Nanobody design against mL53: notes on the mutations

The target is mL53, a protein of the large subunit of the mitochondrial ribosome, here from leotiomyceta, a broad group of fungi. The binder is a nanobody. Every structure and every outcome on this page is a computed prediction; no assay has tested any of them. Residues are numbered sequentially along each chain as shown, not by an antibody scheme.

Target sequence: MITKFMTEISTKFNPFSPTARSARLFLSLLPPNARQTIQIKTTLLPRTSKEPSSLSVKFKDGKEMNLDCEKLGIKSLTEEVDRHSRKLQKQADLTDG

Starting nanobody: QVQLVESGGGLVQAGGSLRLSCAASGRTLITLEEGWFRQAQGKEREFVATIFVTIRLPYYTNSVKGRFTISRDDATNTVYLQMNSLKPEDTAIYYCAALMIDGDSPLEEGDGSDYWGQGTQVTVSS

In silico complex, binder last:
């Protein structure tokens, strides 16, 4: 997972829901120093909530990506954020060099 | 085979303190997230606290914030729940829970599995 261009990660999850696992895995894949450069916001959903678990990632270019963590597994979530990070890396390479 | 073993439960007076611990065994498993749930008699199981291991990010249900502290000793692979200012409504069976992945699998390709302990009774008398 490429975290270089992330500025904020926001998640809501119900710890009793099996579909919240991908959001929990997403946070677990972050590097140890991620909290120094990424603002991480977590909100617990009540057991009785009908609201689905959510995951959003804000990037340095201002893009906010909303990810369907209830349907996507950790591999797909990683691919989605990495796709945008690679786009930003290409943009940075063109601008800097 | 992975086994979660809780300890530290017992009987305590209101205002008192207890420290729960949970040790995981499993040679090839890496703990990604570990925490505590509880279930009072006649109620549904509720979330108490967890910690994301790598980023060391804890969080708590609102009713225990400021009173309970979750922590982890990586050297012993043990998670602790320090429970202070205990109230009778904290009386419950406390379950250790962990999200773990096979240490031989790439983290980005593993789905992980949830594991549960057998529970330890905490009783807070008024």
């Amino acid at each position: 997972m490429i975290t270089k261009f992330m500025t904020e990660i926001s998640t809501k999850f119900n710890p009793f829901s099996p579909t919240a696992r991908s959001a929990r895995l997403f946070l677990s894949l972050l590097p140890p120093n991620a909290r120094q450069t990424i603002q991480i916001k977590t909100t617990l959903l009540p057991r009785t909530s009908k609201e689905p678990s959510s995951l959003s990632v804000k990037f340095k270019d201002g893009k906010e990506m909303n990810l369907d963590c209830e349907k996507l597994g950790i591999k797909s979530l990683t691919e989605e954020v990495d796709r945008h990070s690679r786009k930003l890396q290409k943009q940075a390479d063109l601008t800097d060099g | 085979q992975v086994q979660l073993v809780e300890s530290g439960g017992g009987l305590v007076q209101a205002g008192g303190s207890l420290r729960l611990s949970c040790a995981a065994s499993g040679r090839t498993l890496i703990t990604l997230e570990e925490g505590w749930f509880r279930q009072a008699q006649g109620k549904e199981r509720e979330f108490v606290a967890t910690i994301f291991v790598t980023i060391r990010l804890p969080y708590y249900t609102n009713s225990v914030k400021g009173r309970f502290t979750i922590s982890r000793d990586d050297a012993t692979n043990t998670v602790y729940l320090q429970m202070n200012s205990l109230k009778p409504e904290d009386t419950a069976i406390y379950y250790c829970a962990a999200l773990m992945i096979d240490g031989d699998s790439p983290l980005e390709e593993g789905d992980g599995s949830d594991y549960w302990g057998q529970g330890t009774q905490v009783t807070v008398s008024s």

In its predicted pose, the starting nanobody covers a patch of the target that mixes greasy residues with several arginines. In CDR1, the binder's Leu32 rests against the target's Ser28, and Glu33 forms a salt bridge with the target's Arg24. The binder's framework residues Phe37, Arg45 and Phe47 cover the target's Phe16, with Phe37 and Phe47 also meeting Pro15 and Phe47 reaching Leu44. Framework Glu44 pairs with the target's Arg47. In CDR2, Phe52, Thr54, Ile55, Leu57 and Tyr59 line up along the target from Arg24 and Leu27, past Pro32 and Arg35, to Thr42 and Leu44. In CDR3, Leu99 lies against the target's Arg21, Arg24 and Leu25, Leu107 against Leu29, and Asp114 makes salt bridges with Arg21 and Arg24.

Each candidate below is compared with the parent sequence, meaning the best design up to that point.

Candidate 1 carries two CDR3 mutations, Glu108 to Leu and Asp111 to Leu. Probably, the pair leaves the binder binding the target just as tightly, so the parent sequence stays as it is. Glu108 has only loose contact with the target, near Met1, Leu29, Ile74 and Lys75; the new leucine settles against Lys75. Asp111 lies loosely near the target's Arg21, Leu25 and Ile74, and its replacement is just as loosely placed. The binder's Leu99 loses its contact with Arg24. A likely reason for the small effect is that neither acid has a firm contact to give up.

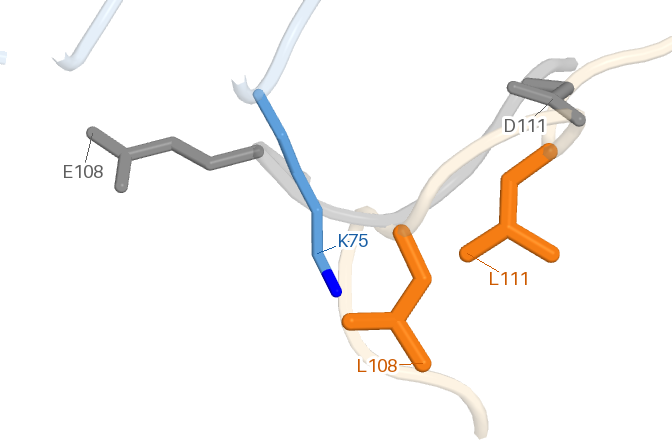
Glu108 to Leu and Asp111 to Leu near the target's Lys75, with the old side chains in gray, the new ones in orange and the target in blue; the old binder is laid onto the new pose. These views use one predicted model apiece and draw its polar contacts as dashes; the text counts only contacts that most of the models share.

Candidate 2 carries Arg56 to Asn in CDR2, with Leu99 to Gly and Asp114 to Ser in CDR3. The binder with these three mutations should bind the target less avidly than the parent sequence, which is kept. Position 56 holds the target's Arg35 through a backbone hydrogen bond, and asparagine keeps it. The other two positions lose their hold: Gly99 no longer covers Arg21, Arg24 and Leu25, and Ser114 makes no salt bridge with Arg21 or Arg24. Leu107 also comes away from the target's Leu29. The lost greasy surface and the lost negative charge both plausibly hurt, but the candidate cannot separate them.

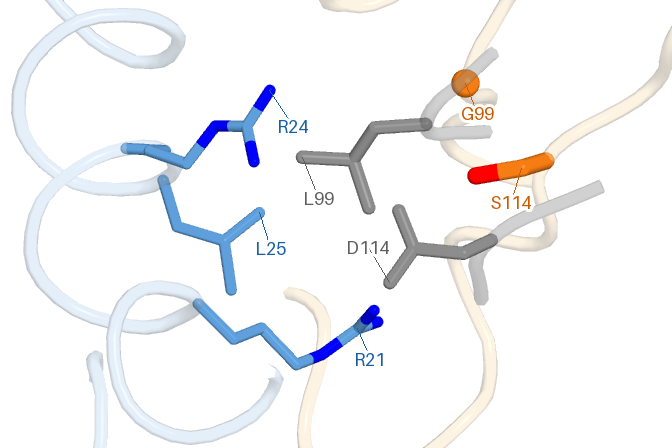
Leu99 to Gly and Asp114 to Ser beside the target's Arg21, Arg24 and Leu25.

Candidate 3 carries Phe52 to Leu and Tyr59 to Leu, both in CDR2. In this double variant, the binder's hold on the target is predicted to be unchanged, and the parent sequence stands. Phe52 lies against the target's Arg24 and Leu27; leucine keeps only Leu27. Tyr59 covers Phe13, Thr42 and Leu44; leucine keeps only Thr42. In exchange, the side chain of Thr54 gains a hydrogen bond to the backbone of the target's Ser28. Perhaps that new bond, and the greasy character leucine retains, offset the smaller contact area.

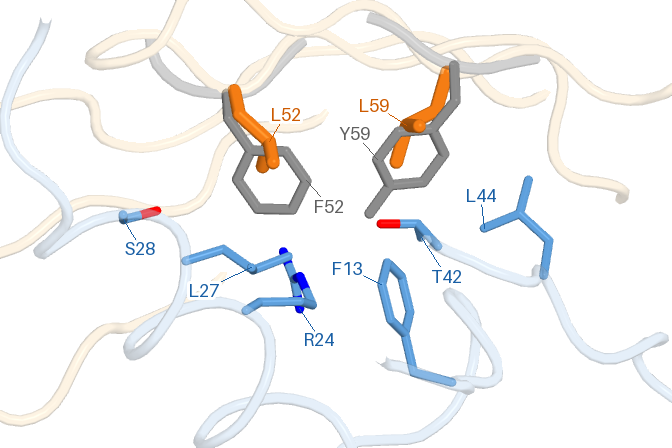
Phe52 to Leu and Tyr59 to Leu, with the target's Phe13, Arg24, Leu27, Ser28, Thr42 and Leu44.

Candidate 4 carries a single CDR2 mutation, Ile55 to Asp. Probably, it leaves the binder binding the target just as tightly, and the parent sequence is unchanged. Ile55 lies against the target's Leu30 and Arg35 and bonds to Arg35 through its backbone. Aspartate gives up Leu30 and the backbone bond but forms a salt bridge with Arg35. The whole pose shifts: the binder's Glu33 and Ala97 now meet Phe16, and Glu109 bonds to the backbone of Gly73, while Thr54 leaves Pro32 and both Arg56 and Leu57 lose their contacts with Arg35. The new charge pairing may roughly pay for what is lost.

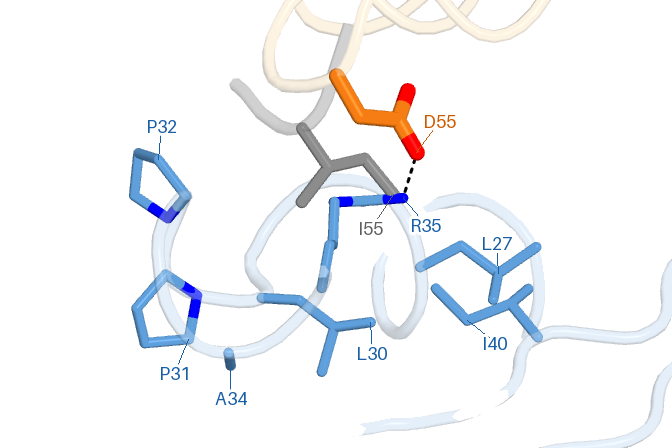
Ile55 to Asp, with the target's Leu27, Leu30, Pro31, Pro32, Ala34, Arg35 and Ile40.

Candidate 5 carries Phe52 to Trp in CDR2. The binder with this mutation should bind the target less avidly than the parent sequence, which is retained. The phenylalanine touches the target's Arg24 and Leu27. The tryptophan keeps both, adds Phe13 and Ser28, and gains a side-chain hydrogen bond to the backbone of Arg24. On contacts alone this looks like an improvement, so they do not explain the result. The larger ring system may carry a cost that a contact list does not show.

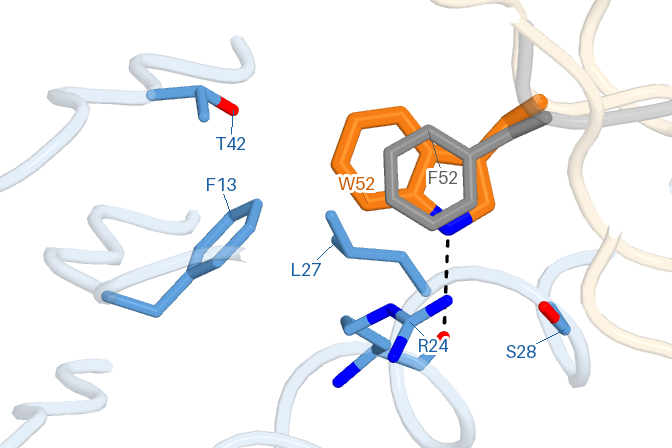
Phe52 to Trp, with the target's Phe13, Arg24, Leu27, Ser28 and Thr42.

Candidate 6 carries Glu33 to Asp in CDR1, with Phe52 to Trp and Ile55 to Phe in CDR2. In this triple variant, the binder's hold on the target is predicted to be much weaker, and the parent sequence remains. In the parent, Glu33 pairs with the target's Arg24, Phe52 covers Arg24 and Leu27, and Ile55 meets Leu30 and Arg35. The predicted pose of the variant is too uncertain to say what replaces these contacts. Tryptophan at 52 is also unfavorable alone, but the drop here is larger, and the share owed to either of the other two mutations is unknown.

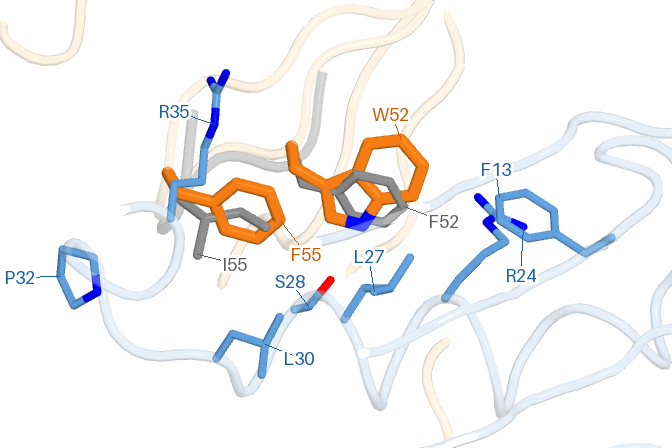
Phe52 to Trp and Ile55 to Phe, drawn with the target's Phe13, Arg24, Leu27, Ser28, Leu30, Pro32 and Arg35.

Candidate 7 carries Leu57 to Tyr in CDR2 and Asp114 to Glu in CDR3. Probably, the pair leaves the binder binding the target just as tightly, and the parent sequence stays. Leu57 lies against the target's Arg35 and Ile40; tyrosine keeps both and adds Thr42. Glu114 keeps the salt bridges with Arg21 and Arg24, as expected of a side chain with the same charge. Asp111 gains a backbone hydrogen bond to Arg21. Against this, Ile55 loses its backbone bond to Arg35, and Leu99 leaves Arg24 and Leu25, so gains and losses may cancel.

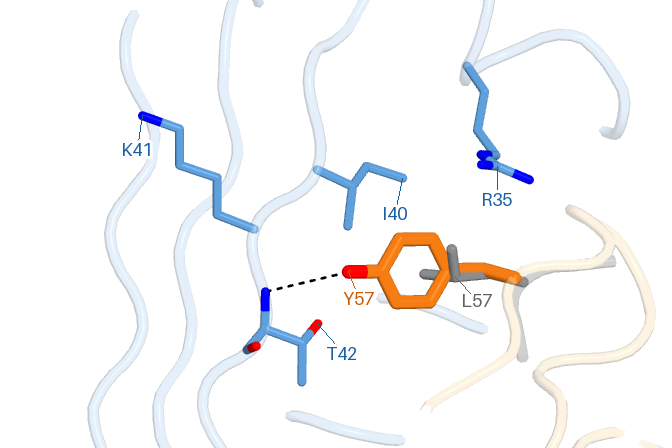
Leu57 to Tyr, with the target's Arg35, Ile40, Lys41 and Thr42.

Candidate 8 carries Gly112 to Ala and Ser113 to His, neighbors in CDR3. The binder with both mutations should bind the target more avidly than the parent sequence, and it becomes the new parent. Gly112 only skims the target's Arg21; alanine makes a backbone hydrogen bond to it. Ser113 has no steady contact, and histidine reaches Arg21 only lightly. Leu99 loses its contacts with Arg24 and Leu25. The new bond may help, but the contacts explain the gain only in part, and the two mutations are not tested apart.

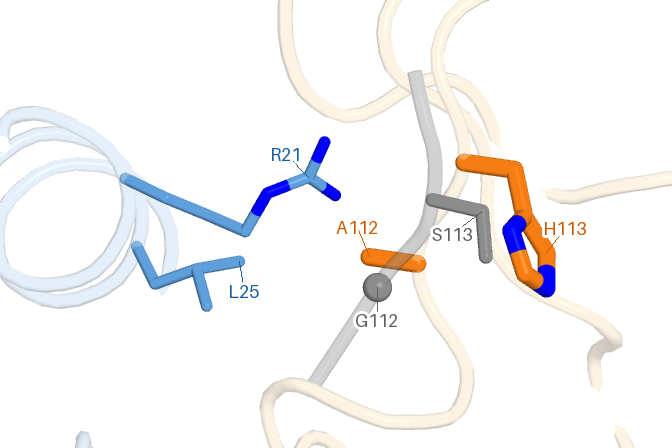
Gly112 to Ala and Ser113 to His, with the target's Arg21 and Leu25.

Candidate 9 carries Ile55 to Thr in CDR2, with Glu108 to Tyr and His113 to Asp in CDR3. In this triple variant, the binder's hold on the target is predicted to be stronger, and it replaces the parent sequence. Thr55 keeps every contact of the isoleucine: Leu30, Arg35 and the backbone bond to Arg35. Tyr108 gives up the glutamate's contact with Lys75 and finds no steady one. Asp113 turns a light touch on Arg21 into a salt bridge. Nearby, Thr54 reaches Pro31, Leu99 regains Arg24 and Ala112 meets Leu25, while Phe52 and Tyr59 both leave Phe13. The opposite charges of Asp113 and Arg21 are a plausible source of the gain, though the three mutations come together.

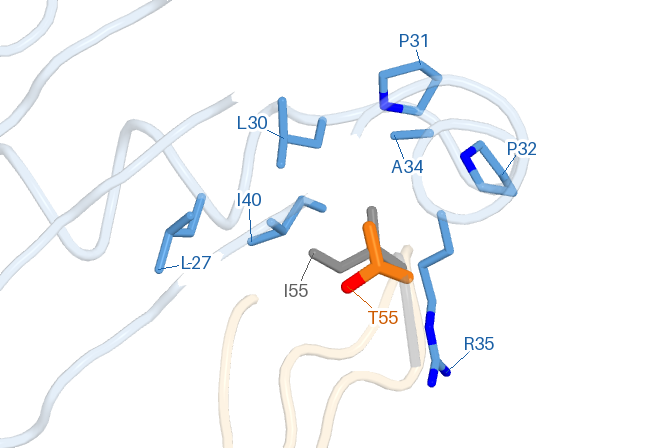
Ile55 to Thr, with the target's Leu27, Leu30, Pro31, Pro32, Ala34, Arg35 and Ile40.

Candidate 10 carries Phe52 to Ile in CDR2 and Leu107 to Pro in CDR3. Probably, the pair leaves the binder binding the target much less tightly, and the parent sequence is kept. Ile52 holds on to the target's Leu27 and Ser28 but loses Arg24. Pro107 still rests against Leu29, as the leucine does. Thr54 leaves Pro31 and Pro32 yet gains side-chain hydrogen bonds to the backbones of Ser28 and Leu30; Tyr59 regains Phe13 but loses its bond to Thr42. These modest exchanges do not account for so large a drop, and neither mutation can be singled out.

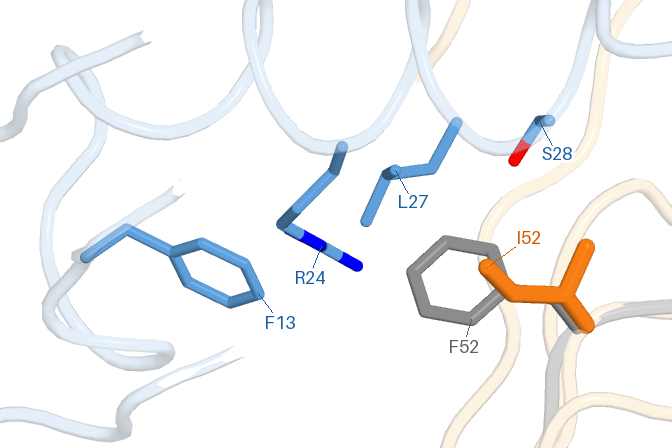
Phe52 to Ile, with the target's Phe13, Arg24, Leu27 and Ser28.

Candidate 11 carries one CDR3 mutation, Tyr108 to Leu. The binder with it should bind the target less avidly than the parent sequence, which stays in place. Neither the tyrosine nor the leucine has a steady contact with the target, so the interface does not explain the loss. Since nothing else changes, the effect does belong to this position. Tyrosine is larger, aromatic and more polar than leucine, and one of these traits may matter indirectly.

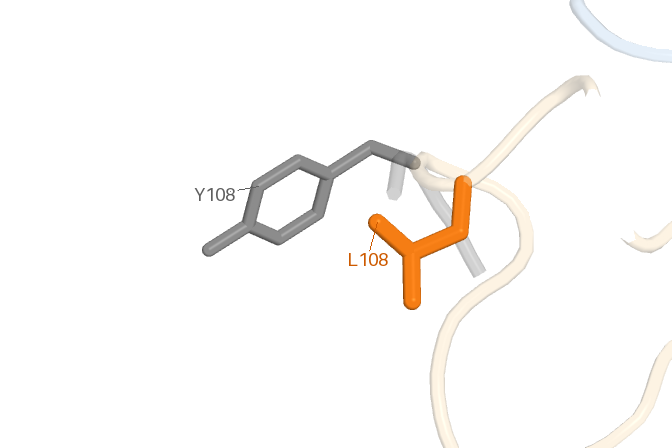
Tyr108 to Leu, with the old binder laid onto the new pose and no target residue close enough to be drawn.

Candidate 12 carries Thr54 to Arg in CDR2. In this variant, the binder's hold on the target is predicted to be stronger, and it becomes the parent sequence. Thr54 rests against the target's Pro31 and Pro32. Arginine gives up both but makes a side-chain hydrogen bond to the backbone of Leu30. Phe52 also regains Phe13, and Tyr108 now lies against Leu29. A long, polar side chain probably suits this spot because it can bond to exposed backbone.

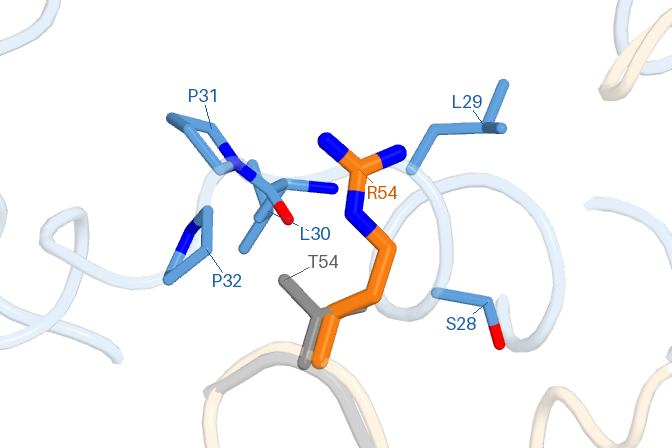
Thr54 to Arg, with the target's Ser28, Leu29, Leu30, Pro31 and Pro32.

Candidate 13 carries three CDR2 mutations, Arg54 to Phe, Leu57 to Ile and Tyr59 to Phe. Probably, together they leave the binder binding the target much less tightly, and the parent sequence is retained. Phe54 lies against Leu29 but loses the bond to the backbone of Leu30. Ile57 keeps Arg35 and Ile40. Phe59 keeps Thr42 only as a packing contact, losing the hydrogen bond to it and the contact with Leu44. Leu32 gains Leu29, and Arg45 and Phe47 gain Phe16, while Glu33 leaves Phe16, Phe52 leaves Phe13 and Thr55 leaves Arg35. Phenylalanine's side chain cannot hydrogen bond as arginine's or tyrosine's can, which may explain part of the drop.

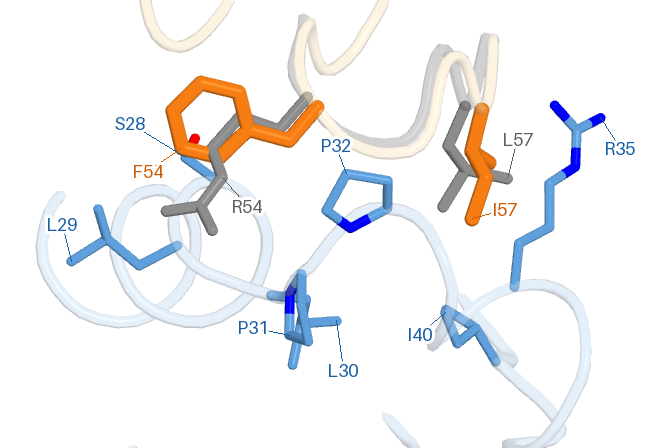
Arg54 to Phe and Leu57 to Ile, with the target's Ser28, Leu29, Leu30, Pro31, Pro32, Arg35 and Ile40.

Candidate 14 carries Arg54 to Lys in CDR2, with Met100 to Thr and Leu107 to Tyr in CDR3. The binder with these mutations should bind the target less avidly than the parent sequence, which does not change. Lys54 keeps the positive charge but loses the bond to Leu30, leaving only loose contact around Ser28 to Pro32. Position 100 has no steady contact before or after. Tyr107 leaves Leu29 and only grazes Lys75. Two anchors are weakened at once, a likely cause that cannot be divided between them.

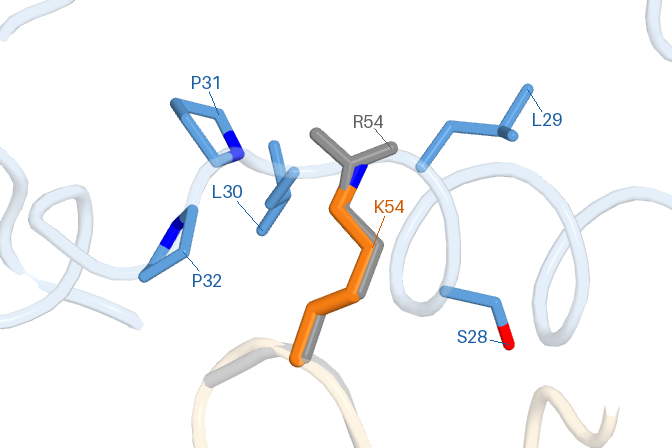
Arg54 to Lys, with the target's Ser28, Leu29, Leu30, Pro31 and Pro32.

Candidate 15 carries Thr50 to Glu and Thr55 to Met in CDR2, and Ala112 to Gln in CDR3. In this triple variant, the binder's hold on the target is predicted to be unchanged, so the parent sequence stays. Glu50, like the threonine, has only loose contact, now spread over Phe13, Pro15, Phe16 and Leu44. Met55 keeps Leu30 and the backbone bond to Arg35, and trades packing against Arg35 for Leu27 and Ala34. Gln112 still meets Leu25. Glu33 gains packing against Arg24, while Leu99 loses Arg24 and Asp114 loses Phe16. The main anchors survive, which probably explains the even result.

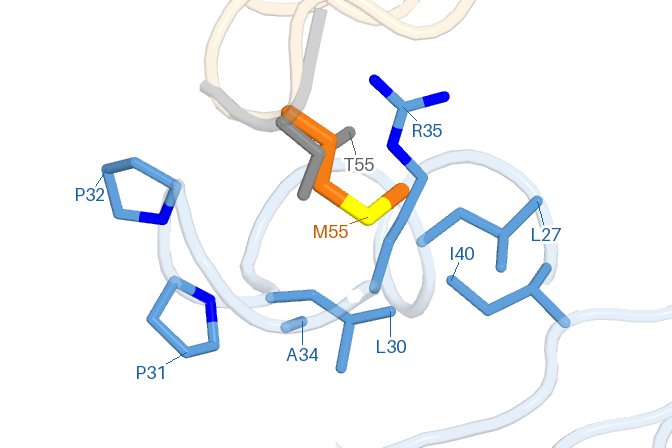
Thr55 to Met, with the target's Leu27, Leu30, Pro31, Pro32, Ala34, Arg35 and Ile40.

Candidate 16 carries Leu32 to Met and Glu33 to Tyr, both in CDR1. Probably, the pair leaves the binder binding the target much less tightly, and the parent sequence is kept. Met32 still rests against Ser28 and adds a backbone hydrogen bond to it. Tyr33 touches Phe16 and Arg24 and bonds to the backbone of Pro15, but the salt bridge with Arg24 is gone. Leu99 gains Arg21, while Arg56 loses its backbone bond to Arg35 and Tyr108 leaves Leu29. Losing the negative charge opposite Arg24 is a plausible cause, though the mutations are not separated.

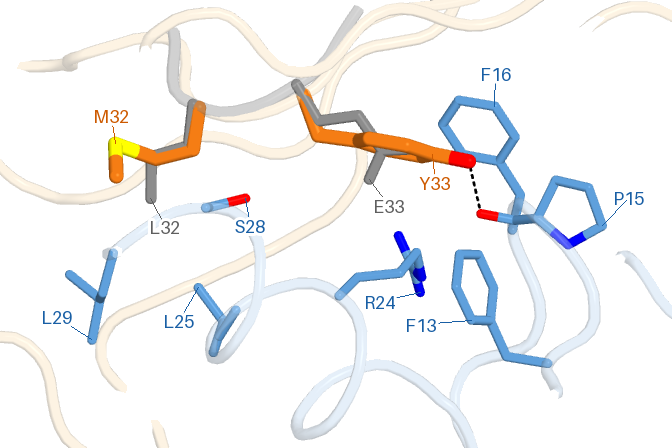
Leu32 to Met and Glu33 to Tyr, with the target's Phe13, Pro15, Phe16, Arg24, Leu25, Ser28 and Leu29.

Candidate 17 carries Arg56 to Gln in CDR2. The binder with this mutation should bind the target as avidly as the parent sequence, which is not replaced. Arg56 meets the target's Arg35 through a backbone hydrogen bond, and glutamine makes the same one. The contact does not come from the side chain, which is probably why the swap matters so little.

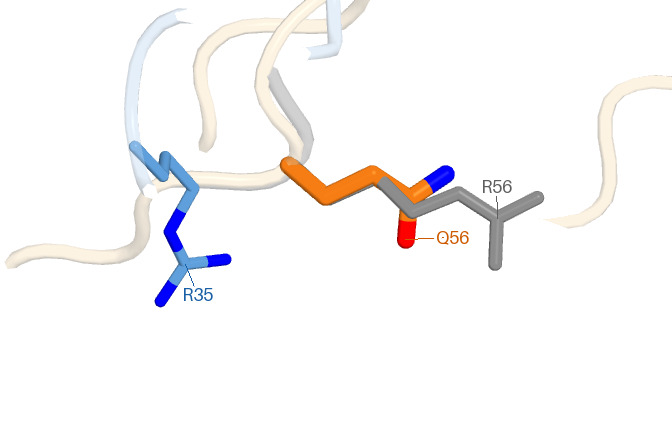
Arg56 to Gln, with the target's Arg35.

The best design is therefore candidate 12. It differs from the starting nanobody by Thr54 to Arg, Ile55 to Thr, Glu108 to Tyr, Gly112 to Ala and Ser113 to Asp. Its binding is predicted to be far stronger than that of the start, in a pose predicted with confidence.

Final nanobody: QVQLVESGGGLVQAGGSLRLSCAASGRTLITLEEGWFRQAQGKEREFVATIFVRTRLPYYTNSVKGRFTISRDDATNTVYLQMNSLKPEDTAIYYCAALMIDGDSPLYEGDADDYWGQGTQVTVSS

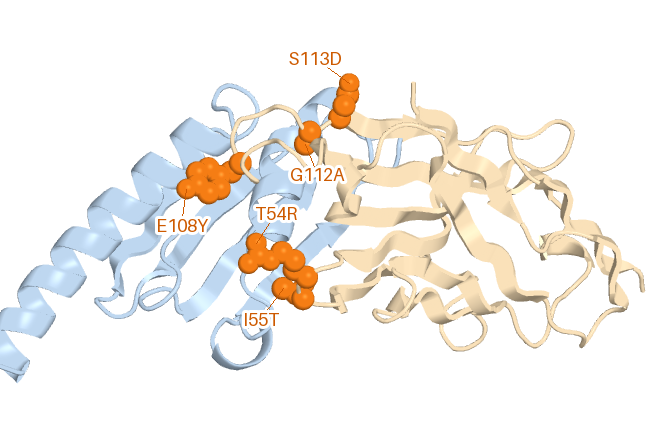
The whole final complex, with the target in pale blue, the binder in pale orange and the side chains that differ from the start as orange spheres.

What this target wants from a binder, as far as the predictions go, is negative charge facing its arginines and greasy side chains between them. In CDR3, they favor acids at 113 and 114, against Arg21 and Arg24; at 114, aspartate and glutamate seem interchangeable. In CDR1, Glu33 is best left alone: both candidates that change it fall far, although always with other mutations, and one of them keeps an acid there.

In CDR2, position 54 favors arginine, the clearest single gain; lysine and phenylalanine appear only in weaker combinations. Position 52 wants a mid-sized greasy residue. Phenylalanine serves well, leucine is tolerated in one pair, and tryptophan is best avoided despite its extra contacts. Position 55 is forgiving, accepting isoleucine, threonine, aspartate or methionine, and position 56 works through its backbone, so its side chain is fairly free.

Leucines at 99 and 107 cover the target's helix, and the candidates that replace them all do worse, though never through that change alone. Tyrosine at 108 is favored over leucine for reasons the contacts do not show. The framework's Phe37 and Phe47 cover Pro15 and its surroundings and are never varied here, so their importance is only presumed. The broadest caution is that more contacts do not guarantee a better prediction; the safer course is to keep the charge pairs and change one position at a time.